Researcher: The target is a bacterial Nif11 domain-containing protein: MSMKISGLDNLSKKLNKIKKSAEKIHGNHSVPITEFFNNEFMCKYSKFKSFGEFADKSGFDFSDIESINDAELDAFICKKTSFSSWEEMKSAAAKDWALKQLEF

The starting minibinder is: SKKKLKADGLYLDVYPSPREVLLLAGIQIKNIVTEAIIKALEEEDEDEDATKEIFREALRALLELQKELLREAEEEEDD

Backbone model:
Amino acid sequence: MSMKISGLDNLSKKLNKIKKSAEKIHGNHSVPITEFFNNEFMCKYSKFKSFGEFADKSGFDFSDIESINDAELDAFICKKTSFSSWEEMKSAAAKDWALKQLEF
Amino acid sequence: SKKKLKADGLYLDVYPSPREVLLLAGIQIKNIVTEAIIKALEEEDEDEDATKEIFREALRALLELQKELLREAEEEEDD
Repeated sequence: MSMKISGLDNLSKKLNKIKKSAEKIHGNHSVPITEFFNNEFMCKYSKFKSFGEFADKSGFDFSDIESINDAELDAFICKKTSFSSWEEMKSAAAKDWALKQLEF
Repeated sequence: SKKKLKADGLYLDVYPSPREVLLLAGIQIKNIVTEAIIKALEEEDEDEDATKEIFREALRALLELQKELLREAEEEEDD
């Protein structure tokens, strides 16, 4: 009965892919902000449909994020999302991004 | 001619720690194991042996990954 081996073969391939992906996400990565804050993420944690809509409603220019007042940004995020700060929002998005890199 | 969406062309740096990577990999391995067990349970014969082998393979993969990531973490801390 050799067909049972094919089931274990498929399991081993999926596990090996996770191992290789985990080894590859070690280190620094520069990721487009819209890949972090994709539409699925924005819908999950806010009423916005996209990061573009979020940024438009905020009135902030995220291309010059260093000039944004931290307290004002955090206040907007706290009011409009389930996060209490920009740092928390970034941390949650980074976790979701890393999980997506580990898909089988 | 570039359209400036307020976040277009912006990048963020990500540096998952070895421990974060291990935790996240464990979540995905759990999902793989769950999927495999559900499929094995749909076949009524010898499910117990297949289930045991699924767990052994998953544990082996997790332990190998943990060992590799901890080795890399130790190298980064020293210098």

Modeller: All the structures and binding outcomes discussed here come from computation, and none from measurement.

Researcher: Binder L24, in the first helix, rests against the target's K95 and L99. What does L24→F do?

Modeller: It scores above the starting design and becomes the parent, the design that further mutations build on. F24 keeps those contacts and adds the target's A98. The broad ring probably covers more of the helix surface, where alanine's small side chain leaves room.

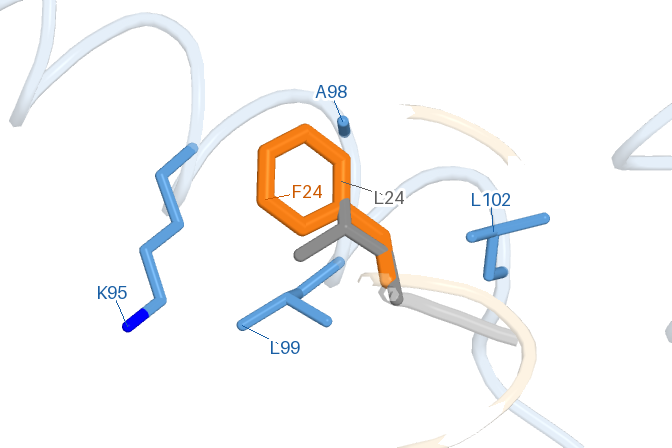
L24→F beside target K95, A98, L99 and L102, with the old side chain gray, the new one orange and target residues blue. Throughout, dashed lines are the polar contacts of just the one model drawn; only those that persist from model to model count as bonds in the text.

Researcher: In the same helix, I29 packs against the target's L15 and I18. How about I29→M?

Modeller: That scores below the parent. M29 has the same partners, but binder A61 loses target L15, while binder L65 picks up target K19. Flexible methionine may brace this hydrophobic patch less well than branched isoleucine.

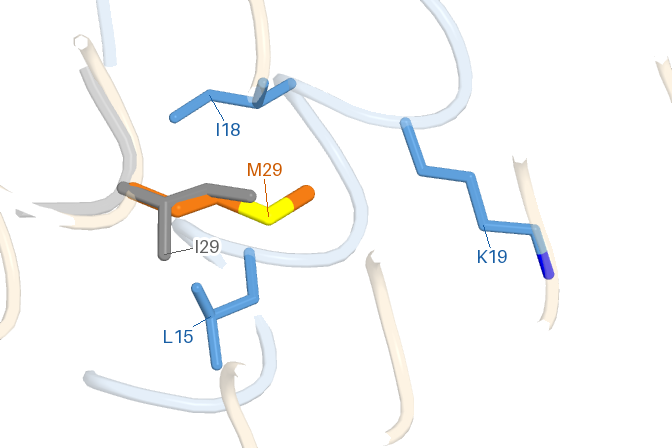
I29→M with target L15, I18 and K19.

Researcher: And V21→A? That first-helix valine sits against the target's A22 and I25.

Modeller: The mutant falls far below the parent, and no reliable bound structure emerges. Removing valine's methyl groups likely leaves a gap in the hydrophobic packing.

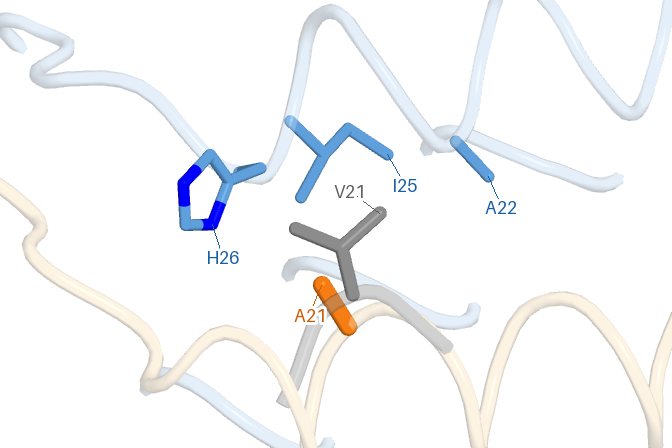
V21→A with target A22, I25 and H26.

Researcher: Further along, E35 forms a salt bridge with the target's K14 and touches its F104. What happens with E35→K?

Modeller: It scores far below the parent, with the binder's placement left uncertain. The mutation puts a positive charge opposite the target's lysine, presumably turning attraction into repulsion.

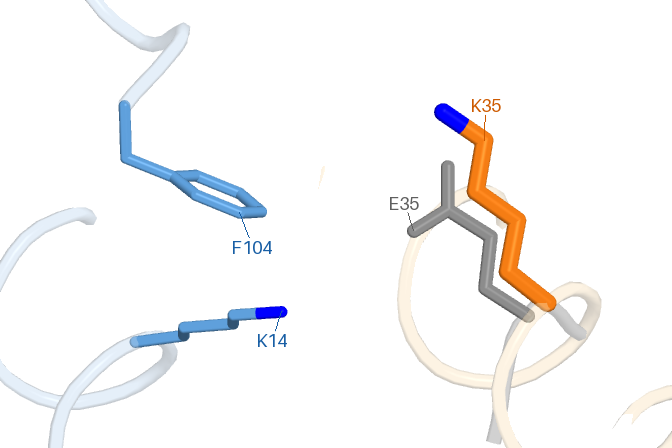
E35→K with target K14 and F104.

Researcher: In the binder's second helix, I54 contacts target L11. How does I54→F fare?

Modeller: Far below the parent, and without a trustworthy model of the complex. The position stays hydrophobic, so the trouble may be shape, with a rigid ring unable to fit where isoleucine does.

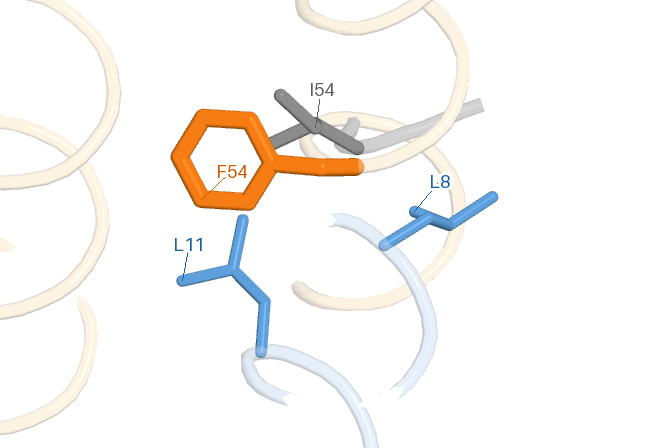
I54→F with target L8 and L11.

Researcher: Y11, on the binder's second strand, lies across the target's S30, V31 and P32. What about Y11→G?

Modeller: This scores far below the parent and has no well-defined binding arrangement. Glycine gives up the ring's packing and makes the backbone more flexible, and either could unsettle the pairing of binder and target strands.

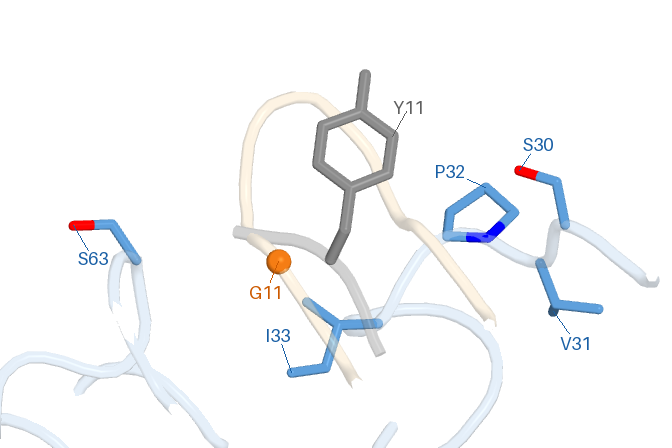
Y11→G with target S30, V31 and P32.

Researcher: Suppose the same tyrosine becomes an acid, Y11→E?

Modeller: Again the mutant lands far below the parent, with no dependable placement. Glutamate has a sizeable side chain, but it probably cannot replace a flat aromatic face against the target's valine and proline.

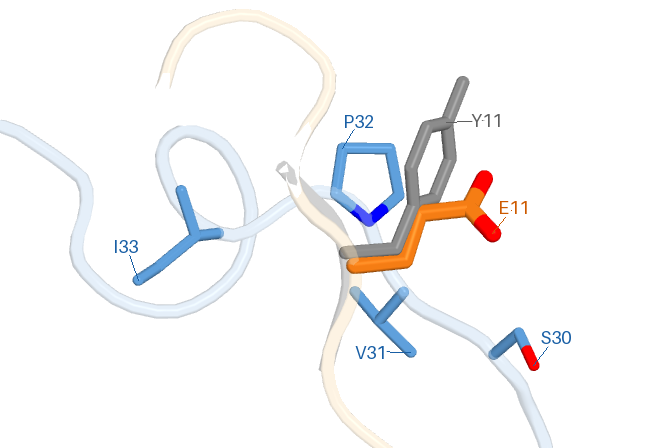
Y11→E with target S30, V31 and P32.

Researcher: Next door, binder L12 makes a backbone hydrogen bond with target V31 and packs against I33, F36 and F37. What comes of L12→I?

Modeller: It scores above the parent and is carried forward with F24. The backbone bond stays, and the side chain now meets the target's F36 and K90 rather than I33 and F37. Binder D13 loses its hydrogen bond to target S30. The contacts don't readily explain the gain, though isoleucine's preference for strands may help.

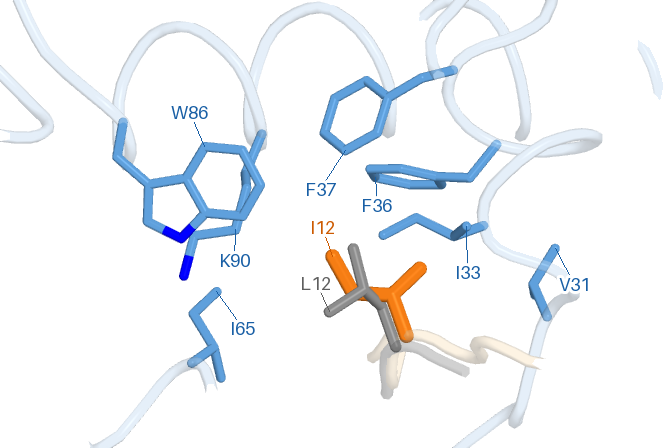
L12→I with target V31, I33, F36, F37 and K90.

Researcher: Back at the tyrosine covering target S30 to P32, what does Y11→D give?

Modeller: A mutant far below the parent, whose bound structure is unresolved by the prediction. Aspartate is short, charged and poorly suited to strands. Together with glycine and glutamate, it suggests that the ring matters.

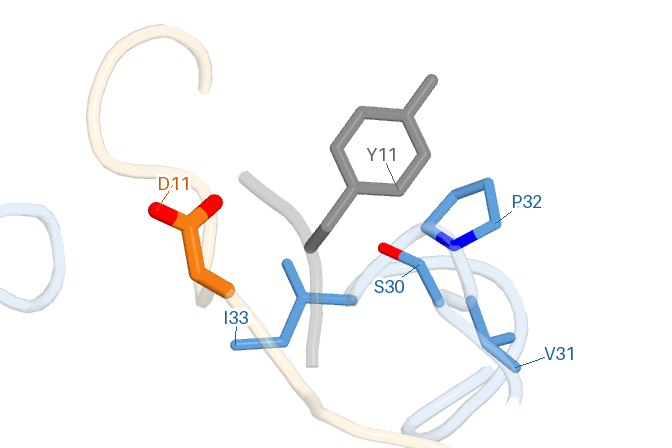
Y11→D, laid onto the earlier design's pose, with target S30, V31 and P32.

Researcher: What about I54→L, at the isoleucine that touches target L11?

Modeller: It scores far below the parent. Yet L54 keeps target L11 and adds L8, and binder I32 also reaches target L11, so the contacts don't account for the drop. Since phenylalanine fares badly too, isoleucine's particular shape may be what counts.

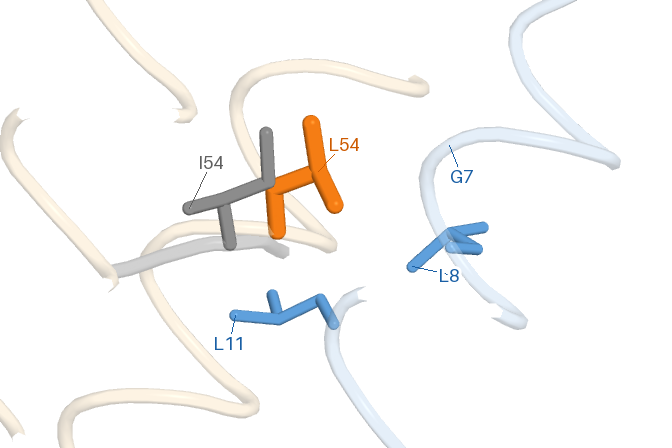
I54→L with target G7, L8 and L11.

Researcher: And Y11→W, putting a larger ring over target S30, V31 and P32?

Modeller: Below the parent, though by less than the other mutations there. W11 keeps tyrosine's partners, and binder D13 regains its bond to target S30. An aromatic face seems to preserve the interface, with tyrosine perhaps the better size.

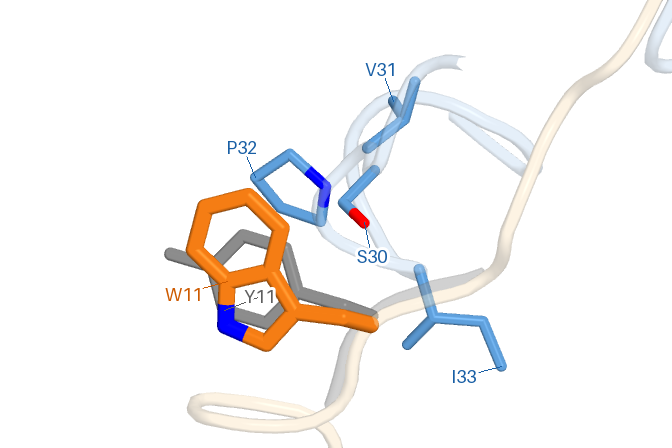
Y11→W with target S30, V31 and P32.

Researcher: L5, on the binder's first strand, has no consistent contact with the target. Does L5→V matter?

Modeller: It scores about level with the parent, so L5 stays. V5 only grazes the target's D61, and a conservative swap at the margin probably changes little.

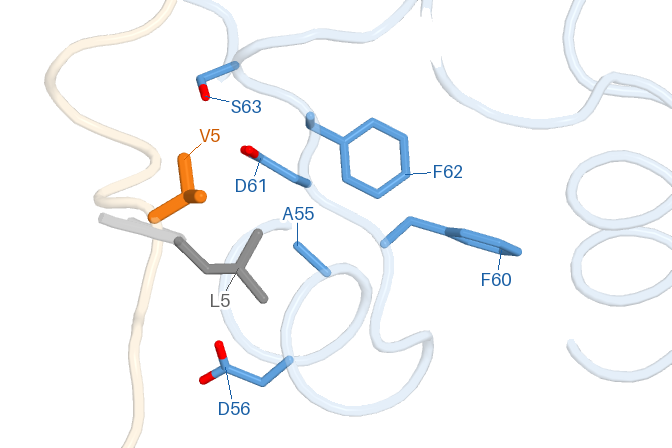
L5→V with target F60, D61, F62 and S63.

Researcher: A25, in the first helix, just brushes the target's I18, A22 and L102. What of A25→K?

Modeller: That ends up far below the parent, with no convincing complex. A long, charged side chain likely finds neither room nor enough water among those nonpolar residues.

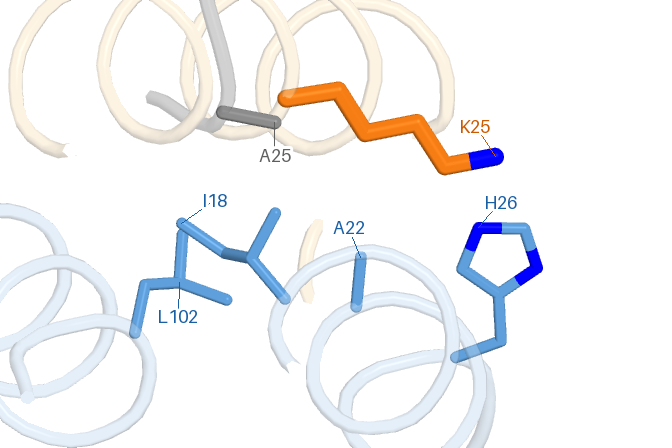
A25→K with target I18, A22, H26 and L102.

Researcher: E76, near the end of the second helix, makes no lasting target contact. What does E76→K do?

Modeller: The mutant roughly ties with the parent and isn't kept. K76 makes no lasting contact either, so its charge probably faces solvent.

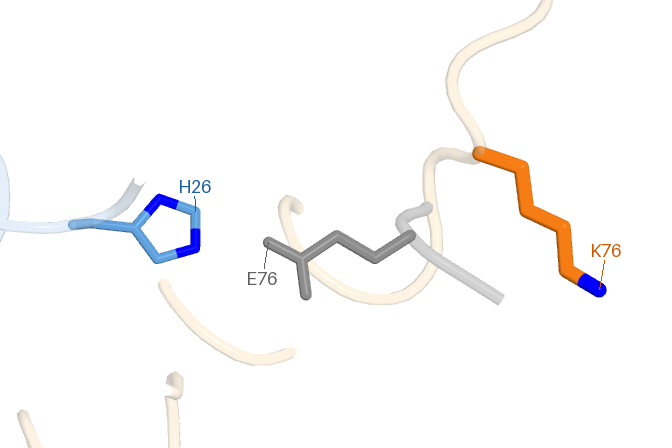
E76→K with target H26.

Researcher: A turn earlier, E72 touches and hydrogen-bonds to the target's H26. How about E72→Y?

Modeller: It scores below the parent. Y72 still leans on the histidine, but the hydrogen bond is gone, and ring packing apparently doesn't make up for it.

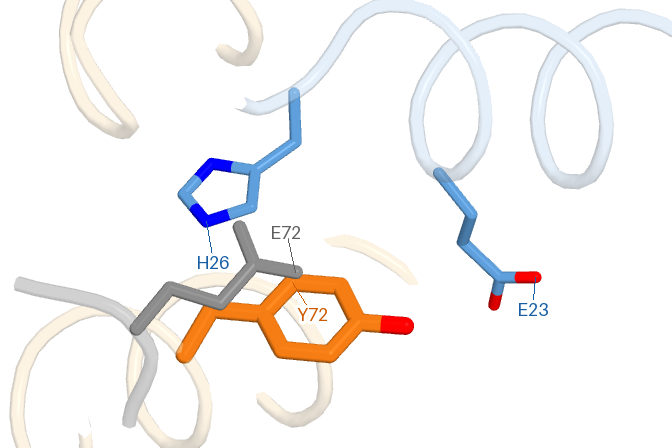
E72→Y with target E23 and H26.

Researcher: On the second strand, Y15 lies against the target's G27 and N28. What happens with Y15→L?

Modeller: The result is far below the parent. L15 touches the same residues, while binder Q28 loses its hydrogen bond to the backbone of target L102. A flat ring may suit the exposed backbone around a glycine, but the contacts only partly explain so large a drop.

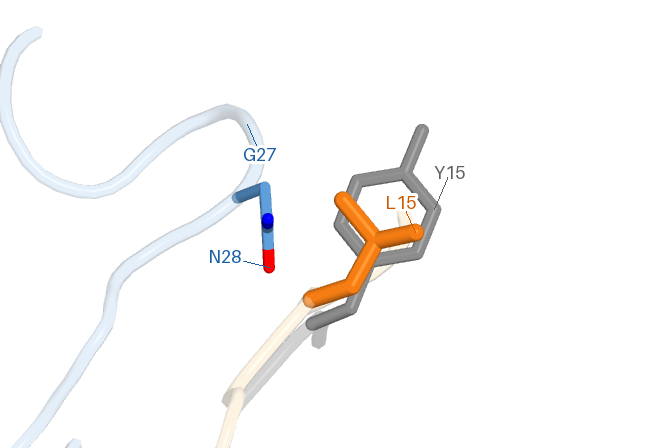
Y15→L with target G27 and N28.

Researcher: P16, in the following loop, makes only glancing contact with the target's I25, G27 and W97. And P16→Y?

Modeller: It scores far above the parent and joins F24 and I12 in the new one. Y16 forms a backbone hydrogen bond with target G27, packs against H29, A94, W97 and A98, and hydrogen-bonds to the backbone of A94. Proline has no backbone NH to donate, so replacing it probably extends the strand pairing, while the ring bridges the target's strand and helix.

Nearby contacts shift too. Binder V14 trades target V31 and W97 for H29, binder D13 bonds to target S30, and binder P18 meets target H26. Binder Q28 loses its bond to the backbone of target L99.

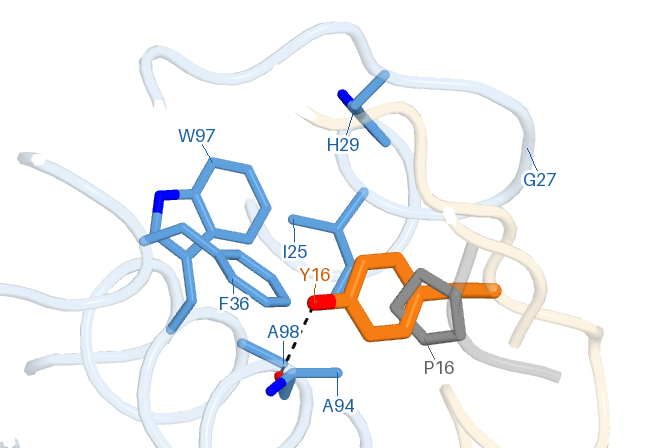
P16→Y with target G27, H29, A94, W97 and A98.

Researcher: A58, in the second helix, only skims target L15. What does A58→M bring?

Modeller: It comes in below the parent. M58 gets no better purchase on that leucine. Binder Q28 recovers its bond to target L99, but binder E64 loses a salt bridge with target K19. The extra bulk may nudge the helix out of position.

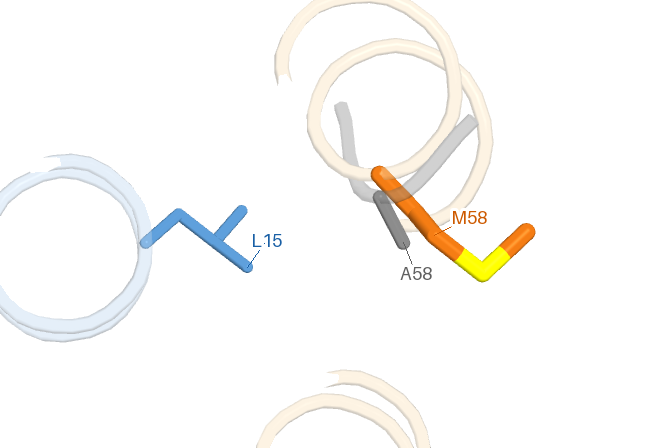
A58→M with target L15.

Researcher: What about A25→W, at the alanine lightly touching target I18, A22 and L102?

Modeller: It scores far below the parent. W25 packs against the target's I18, K19 and A22, and binder Y16 and Q28 gain contacts with target I25 and L99, respectively. However, binder I29 loses target I18, binder L65 loses target A22, and binder Q28 loses target F104. As with lysine, a large side chain seems to crowd this spot.

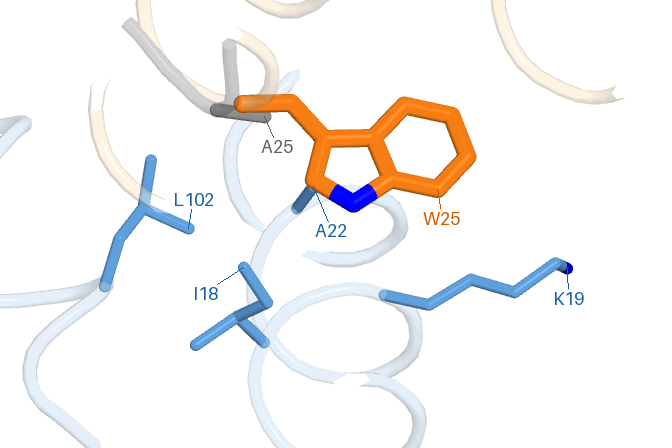
A25→W with target I18, K19, A22 and L102.

Researcher: Which design comes out best overall?

Modeller: The one carrying L24→F, L12→I and P16→Y. It scores far above the starting design, and its interface is predicted with confidence. Its sequence is: SKKKLKADGLYIDVYYSPREVLLFAGIQIKNIVTEAIIKALEEEDEDEDATKEIFREALRALLELQKELLREAEEEEDD

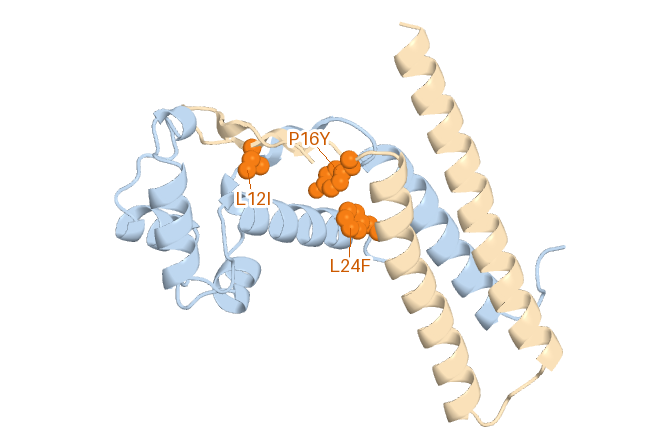
The whole final complex, with the target pale blue, the binder pale orange and the side chains that differ from the start as orange spheres.

Researcher: So what does this target want from a binder?

Modeller: The predictions favor a strand paired along the target's G27 to I33, with backbone hydrogen bonds from binder L10, I12, V14 and Y16. They prefer tyrosine at binder positions 11 and 15, isoleucine at 12 against target F36, and tyrosine over proline at 16, reaching toward target A94 and W97.

On the binder's helices, they favor closely fitted hydrophobic side chains: V21 against target A22 and I25, F24 against A98 and L99, I29 against L15 and I18, and I54 against L11. Binder positions 25 and 58 do best as alanine among the residues tried. Binder E35 suits target K14, and binder E72 suits target H26, while positions 5 and 76 tolerate the swaps made there.

The changes predicted to hurt are removing the strand's rings, shrinking V21, enlarging those alanines, reshaping the helical isoleucines, replacing E72 with tyrosine and placing a positive charge opposite target K14. Extra contacts alone do not ensure better predicted binding, as I54→L and A25→W show.